The target is a DUF2007 domain-containing protein from Christensenella, possibly a single domain of it.

Target sequence: MIPCRRQEILKTPSVQKFSEVKNFLASKQILCDYSIDYRCHTGKCGEMRHLYVRDADYTRACEALRVILGAG

Starting nanobody, numbered sequentially along the chain: QVQLQESGGGLVQAGGSLRLSCAASGSISSIFLMGWYRQAPGKQRELVAHSVTGYPPTYADSVKGRFTISRDNAKNTVYLQMNSLKPEDTAVYYCNAIIPDSHGVLTEYWGQGTQVTVSS

Folding the sequences together gives this model.
């Protein structure tokens, strides 16, 4: 069986935004993976969170993402 | 890369008005959302207003009827007109944007914040 590829759907520095989106996708039975970039610029350091879904879930995930981000 | 630059904050008397601006610069092909959050000392950051492309704006209940969000798409700029200001509106106001990158990935950006102080 060929493993499913994953696709990135969101980048955010906000832990709160990341958690809200991840929980919403989980409520839709969409499996999520993530990575964290650590970046320092002019002595300030921050985190950028990258959210991924399986290729098969990409279209559903993008639709759900726009709903949760636009609802505020 | 996208950068957000806020302006228009300051000190104002209660009952007064201020207009905040936030310009997005960089490689921008489209904007999903621009908006404003605020954070008062000792409080969590809260949504003030969102301008979502293709939809009417959304406001927090505490500012409805007093604040108006608007957008100039040609300048990639969002504005917040704040009328009838109250001391409880005192906060740092942050510009927020969600913009797809070159691969279409929605990416959230924040400005550095601009201080608004409303004195009684």
């Amino acid at each position: 069986m060929i493993p499913c590829r994953r696709q990135e759907i969101l980048k955010t520095p906000s832990v709160q935004k990341f958690s809200e989106v991840k929980n919403f996708l989980a409520s839709k039975q969409i499996l999520c993976d993530y990575s964290i970039d650590y970046r320092c610029h002019t002595g300030k350091c921050g985190e950028m969170r990258h959210l991924y879904v399986r290729d098969a879930d990409y279209t559903r995930a993008c639709e759900a993402l726009r709903v949760i981000l636009g609802a505020g | 890369q996208v950068q957000l630059q806020e302006s228009g904050g300051g000190l104002v008397q209660a009952g007064g008005s201020l207009r905040l601006s936030c310009a997005a610069s960089g490689s921008i092909s489209s904007i999903f959302l621009m908006g404003w959050y605020r954070q008062a000392p000792g409080k969590q950051r809260e949504l003030v207003a969102h301008s979502v492309t293709g939809y009417p704006p959304t406001y927090a209940d505490s500012v409805k009827g007093r604040f108006t969000i608007s957008r100039d798409n040609a300048k990639n700029t969002v504005y917040l007109q704040m009328n009838s200001l109250k001391p409880e509106d005192t906060a740092v106001y942050y510009c927020n944007a969600i913009i797809p990158d070159s691969h279409g990935v929605l990416t959230e950006y924040w400005g550095q914040g601009t201080q608004v102080t409303v004195s009684s």

All structures and outcomes here are computed predictions, and none has been tested by experiment.

Consider the mutant with Y55F and T58N in CDR2 and T107V and E108D in CDR3, which is predicted to bind better than the starting design. Asp108 keeps what the longer glutamate had: a backbone hydrogen bond with target Lys11, a hydrogen bond to target Thr12 and a salt bridge with target Lys17. It also meets the target's Pro13. Binder Asn58 reaches the backbone of target Ala71, where threonine had no stable contact. Val107 rests against target Lys11 as threonine did, and neither ring at position 55 engages the target consistently.

Elsewhere, binder Asn96 gains a hydrogen bond to target Lys17, and binder Leu106 adds a backbone bond to target Ile9. The shorter acid may let CDR3 sit closer to the target's strand, though no change is isolated here. All four carry forward, and this mutant becomes the reference.

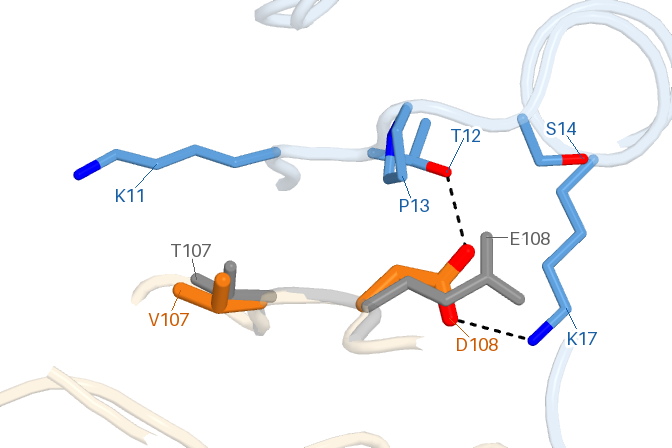
E108D and T107V near target Lys11, Thr12 and Lys17, with old side chains in gray, new ones in orange and target residues in blue. Here and below, any dashes link polar atoms that lie close in one sampled model; the text counts only contacts that most of the models share.

The next mutant combines F32I and L33F in CDR1, N58D in CDR2 and G104Y in CDR3, and its predicted binding is far worse. The model cannot place it reliably, so only the old contacts can be read. In the reference, binder Phe32 covers Arg66, Leu69 and Gly70 on a target helix, while binder Leu33 only grazes the last two. Binder Asn58 bonds to the target backbone, and Gly104 has no lasting contact. Removing the ring at 32, adding bulk at 33 or 104, or putting a charge at 58 could each contribute. None is kept.

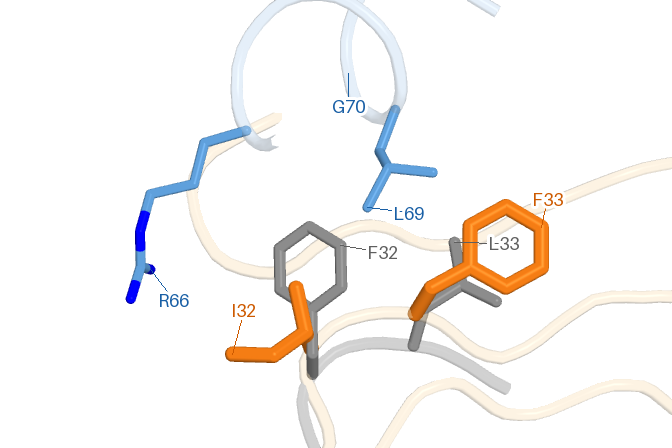
F32I and L33F beside target Arg66, Leu69 and Gly70.

The D101W, V105Y, L106F, D108E mutant, changed entirely within CDR3, is also expected to bind far worse than the reference. It yields no dependable complex. In the reference, Asp101 forms a salt bridge with target Lys11, and Val105 lies along the target strand from Glu8 to Lys11. Leu106 bonds to that strand through its backbone while its side chain meets target Leu65 and Arg66, and Asp108 pairs with target Lys17. Three new aromatic rings may be more than this closely fitted loop can hold, but their effects cannot be separated.

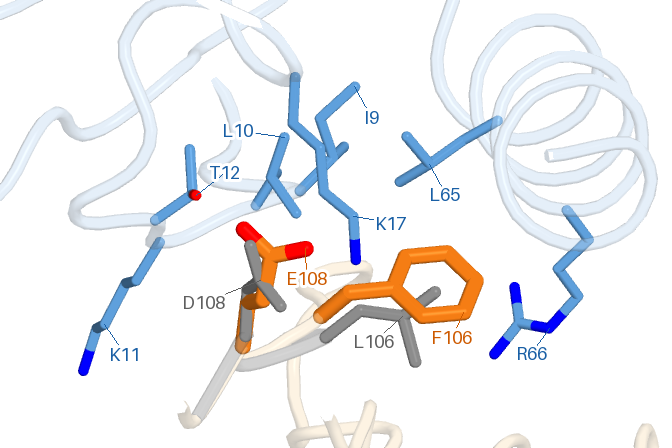
L106F and D108E laid onto the earlier design's pose, near target Ile9, Lys11, Lys17, Leu65 and Arg66.

Looking at V105T, L106F, V107T and D108E, again all in CDR3, the predicted verdict on binding is unfavorable. Thr105 keeps the valine's contacts and adds a hydrogen bond to the backbone of target Glu8. Phe106 extends to target Leu69, Thr107 still lies against target Lys11, and binder Phe55 comes to touch target Gly70.

Glu108 retains the salt bridge but gives up target Pro13. The hydrogen bonds from binder Asn58 to target Ala71 and from binder Asn96 to target Lys17 also disappear. Restoring the starting residues at 107 and 108 may undo the earlier gain, although the loss cannot be assigned to any one change. The reference stands.

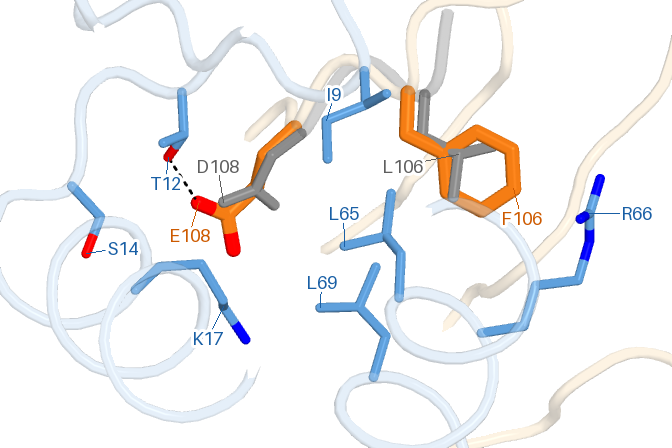
D108E and L106F with target Thr12, Lys17, Leu65, Arg66 and Leu69.

Consider F32R, N58G, G104I and V105I, spread over the three CDRs, which together are predicted to weaken binding greatly. No trustworthy binding geometry emerges. Arginine replaces the ring that covered target Leu69 and Gly70 and would put a positive charge near target Arg66. Glycine at binder position 58 has no side chain to reach target Ala71. The isoleucines add bulk at 104, which had no regular partner, and at 105, which already lay against the target strand. Any of these could be responsible, and all are dropped.

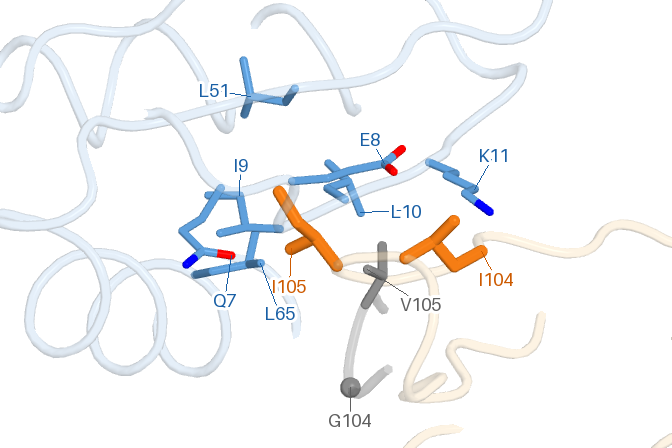
V105I and G104I laid onto the earlier design's pose, beside the target strand from Gln7 to Lys11.

With F32I alone, in CDR1, computed binding falls far below the reference. Phenylalanine spans target Arg66, Leu69 and Gly70, whereas isoleucine only brushes Arg66. Binder Phe55 picks up target Gly70, which evidently does not compensate. Glycine leaves a flat, exposed patch on a helix, and a broad ring probably covers it in a way that a branched aliphatic side chain cannot. Hydrophobicity alone seems insufficient, and this loss may explain much of the decline in the earlier mutants that replaced Phe32.

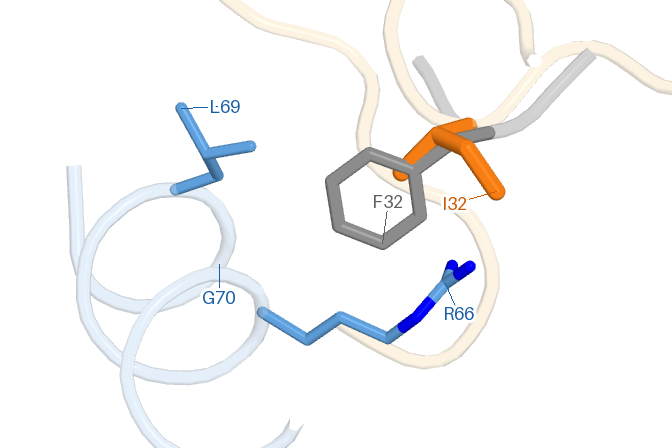
F32I against target Arg66, Leu69 and Gly70.

The D108A mutant, in CDR3, is predicted to bind the target far worse. The model finds no convincing placement for it. Alanine could still make the backbone hydrogen bond to target Lys11, but it lacks the carboxylate that pairs with target Lys17 and offers little surface to target Thr12 and Pro13. The side chain, and probably its charge, appears to anchor this end of the loop. Asp108 stays.

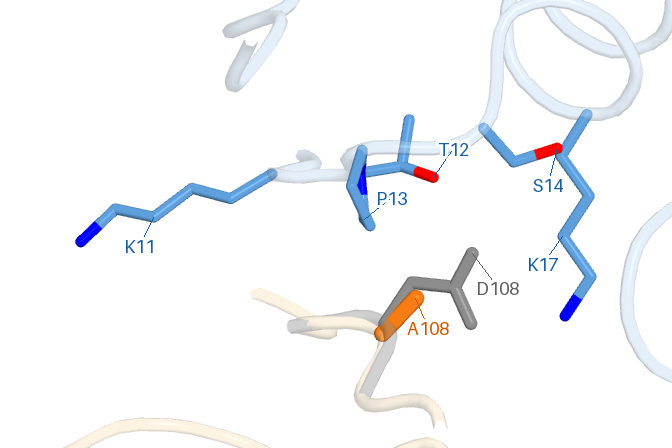
D108A laid onto the earlier design's pose, near target Lys11, Thr12, Pro13 and Lys17.

For the CDR3 changes N96G, I98V, V105N and D108V, the computed verdict is strongly unfavorable. Again there is no reliable complex to inspect. Gly96 and Val108 remove the hydrogen bond and salt bridge that those positions made with target Lys17. Val98 shortens a side chain that rested on target Leu69, and Asn105 puts an amide where valine lay along the target strand. Given the alanine result, losing Asp108 may be enough to account for this, so little can be concluded about the other three.

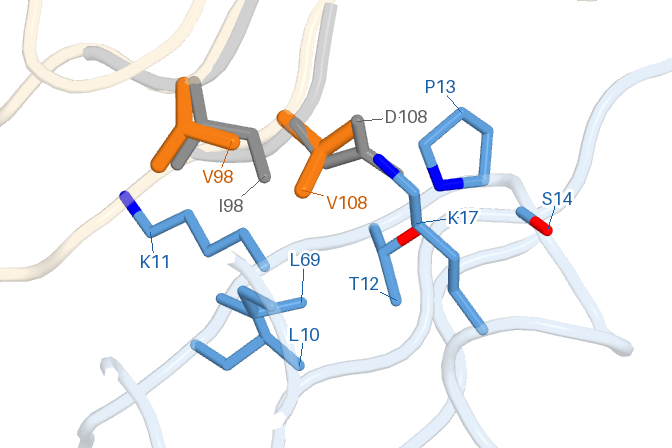
D108V and I98V laid onto the earlier design's pose, with target Lys11, Thr12, Lys17 and Leu69.

Consider L106F by itself, in CDR3, which is expected to improve binding. The backbone hydrogen bonds to target Ile9 and Lys11 remain, as do the contacts with target Leu65 and Arg66, and the ring now reaches target Leu69. Phenylalanine probably fills the hydrophobic space between the target's strand and helix more completely than leucine. The two earlier mutants containing it therefore likely suffered from their other changes. Phe106 carries forward in the new reference.

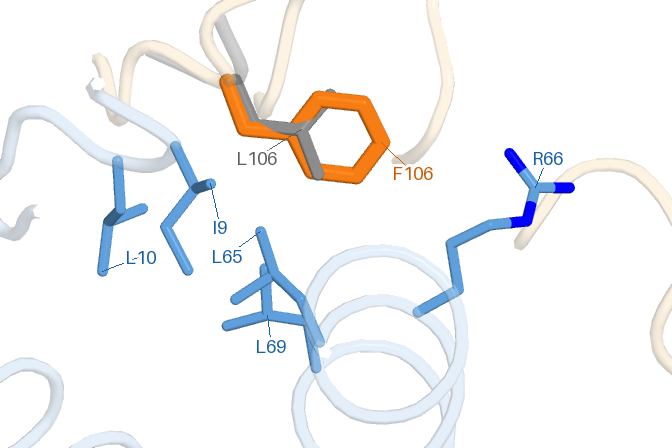
L106F among target Ile9, Leu10, Leu65, Arg66 and Leu69.

Next is N96Q, at the base of CDR3, and here modelled binding worsens. Asparagine hydrogen bonds to target Lys17, while the longer glutamine makes only glancing contact. Binder Asp108 also loses its salt bridge and its packing with that lysine. The likely reading is that position 96 helps hold the lysine where the aspartate can reach it, and that glutamine disturbs the arrangement without supplying a charge of its own. Asn96 is retained.

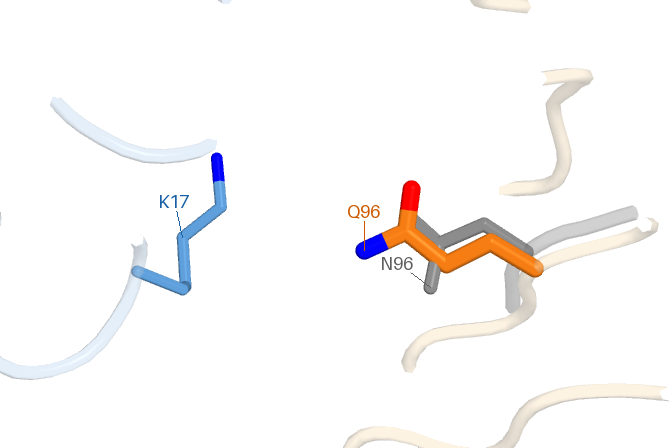
N96Q next to target Lys17.

The mutant with F55H in CDR2 and P100R in CDR3 is predicted to bind better than the reference. Proline had no stable contact, but Arg100 hydrogen bonds to the target's Tyr58, despite lying near the like charge of target Arg66. The backbone of binder Gly104 also bonds to that tyrosine, and binder Phe106 extends to target Cys62. His55 makes no persistent contact, where phenylalanine just skimmed target Arg66.

Binder Asn58 shifts its hydrogen bond from target Ala71 to the backbone of target Gly70. Binder Asp101 loses its salt bridge with target Lys11, and binder Val105 loses contact with the same lysine. A better fit of CDR3 against the helix may outweigh these losses, though neither change is tested alone. Both join the reference.

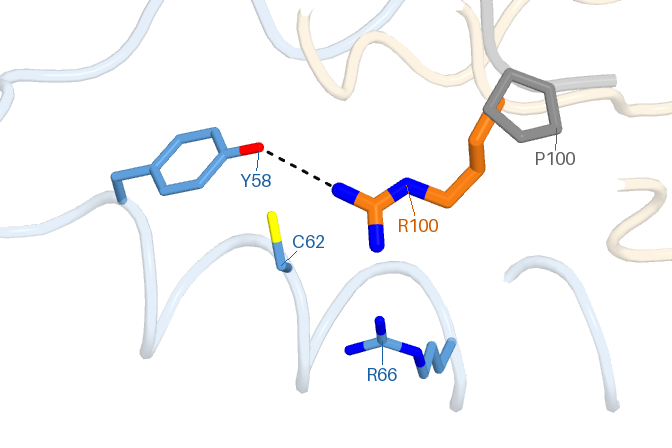
P100R with target Tyr58, Cys62 and Arg66.

Looking at V52A in CDR2, the predicted verdict on binding is neutral. Alanine touches target Gly70 as valine does, and the neighboring contacts rearrange. Binder His50 bonds to the backbone of target Gly70, while binder His55 touches that glycine and bonds to the backbone of target Arg66. In exchange, binder Asn58 loses its hydrogen bond and framework Leu47 leaves target Gly72. These gains and losses seem to cancel, and the reference keeps Val52.

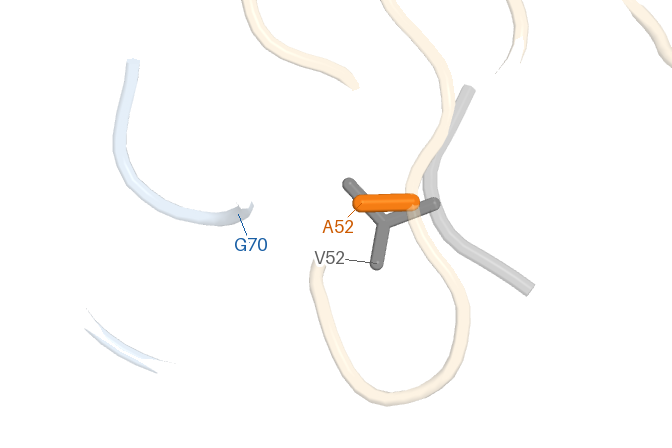
V52A beside target Gly70.

Consider D108Q in CDR3, which is predicted to reduce binding sharply. Glutamine keeps the hydrogen bonds to the backbone of target Lys11 and to target Thr12, but loses target Pro13 and the salt bridge with target Lys17. Binder Tyr37 and Asn96 also let go of that lysine, and binder Asn58 loses its bond to target Gly70. Glutamate, of nearly the same size, maintained the salt bridge in earlier designs, so the missing negative charge is the most plausible cause. The change is discarded.

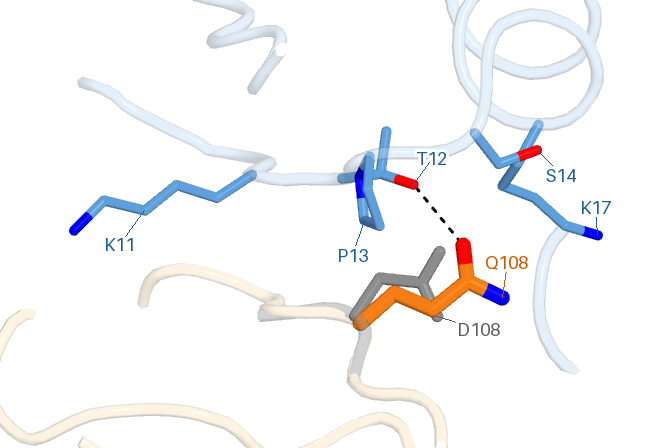
D108Q near target Lys11, Thr12, Pro13 and Lys17.

With F106G in CDR3, expected binding is far worse than the reference. The model no longer settles on a credible complex. Glycine removes the ring that met target Cys62, Leu65, Arg66 and Leu69, and its flexibility may also loosen the backbone pairing with target Ile9 and Lys11. The order of phenylalanine, then leucine, then glycine suggests that this site rewards hydrophobic bulk. Phe106 stays.

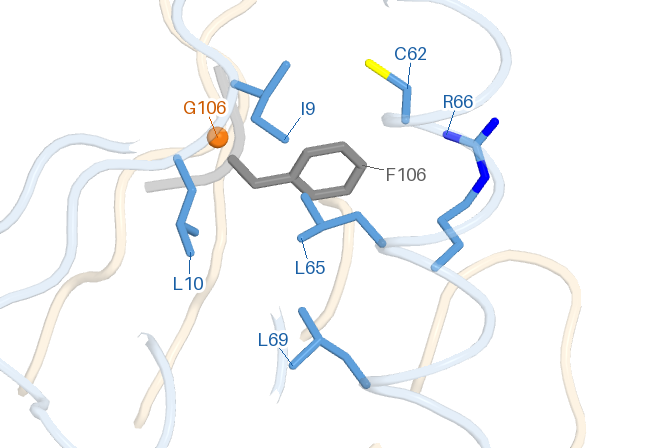
F106G with target Ile9, Cys62, Leu65, Arg66 and Leu69.

The mutant carrying H50R, V52T and N58R in CDR2 and N96E in CDR3 is predicted to bind about as well as the reference. Arg50 and Thr52 both touch target Gly70 and hydrogen bond to its backbone, where histidine was marginal and valine made only nonpolar contact. Arg50, however, brings a positive charge near target Lys17. Binder Arg58 gives up the asparagine's bond and only skirts target Ala71 and Gly72, and binder Leu47 loses the latter.

Glu96 turns a hydrogen bond with target Lys17 into a salt bridge. Binder Tyr37 trades packing against that lysine for a hydrogen bond, while binder Asp108 loses packing there but keeps its charge pairing. Position 96 can thus accommodate a longer side chain in this setting, perhaps because it is acidic. The exchanges bring no net gain, and the reference is unchanged.

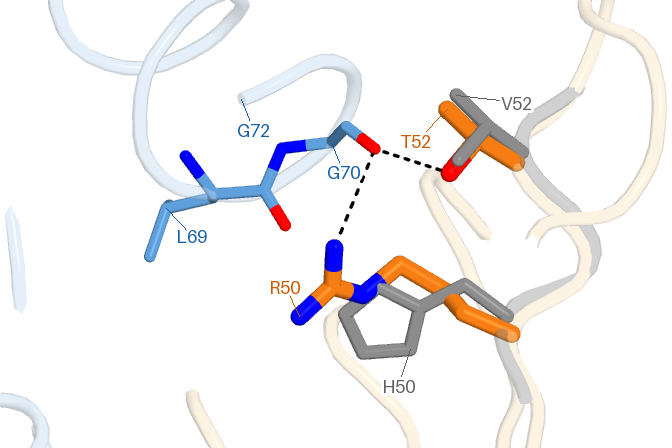
H50R and V52T near target Leu69, Gly70 and Gly72.

With N58T in CDR2, which restores the starting residue, predicted binding holds. Threonine loses the hydrogen bond to the backbone of target Gly70 and only grazes target Gly72, and binder Tyr37 slips off target Lys17. The bond from Asn58 therefore seems to be worth little in this background. The reference keeps the asparagine.

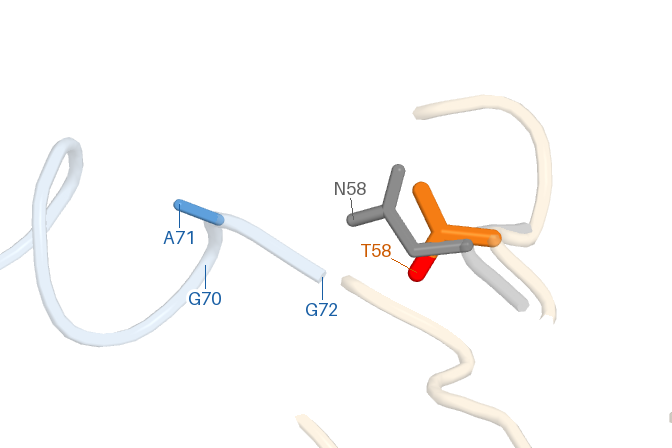
N58T beside target Gly70, Ala71 and Gly72.

The best design overall is the reference established by F55H and P100R. It differs from the start by Y55H, T58N, P100R, L106F, T107V and E108D, and is predicted to bind far better, with a confidently modelled interface.

Final sequence: QVQLQESGGGLVQAGGSLRLSCAASGSISSIFLMGWYRQAPGKQRELVAHSVTGHPPNYADSVKGRFTISRDNAKNTVYLQMNSLKPEDTAVYYCNAIIRDSHGVFVDYWGQGTQVTVSS

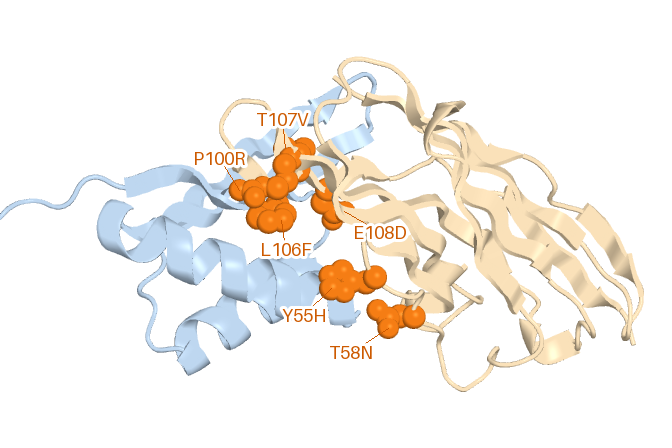
The whole final complex, with the target in pale blue, the binder in pale orange and the side chains that differ from the start as orange spheres.

The predictions favor a binder whose CDR3 pairs its backbone with target Ile9 and Lys11 and which presents three key side chains. Position 106 wants a large hydrophobic residue against target Cys62, Leu65, Arg66 and Leu69, with phenylalanine ahead of leucine. Position 32 wants a broad ring over target Arg66, Leu69 and Gly70. Position 108 wants an acid facing target Lys17, probably aspartate in preference to glutamate, supported by a partner such as Asn96 that preserves the salt bridge.

Arg100, reaching the target's Tyr58, is favored in combination with His55. Binder Ile98 on target Leu69 and Val105 and Val107 along the target strand complete the CDR3 packing, though their individual value is untested. Binder positions 52 and 58, near the target's C-terminus, tolerate some variation. The changes to avoid are a neutral residue at 108, loss of the ring at 32 or the bulk at 106, and glutamine at 96. An added hydrogen bond does not by itself signal better predicted binding, particularly when the contacts around target Lys17 weaken.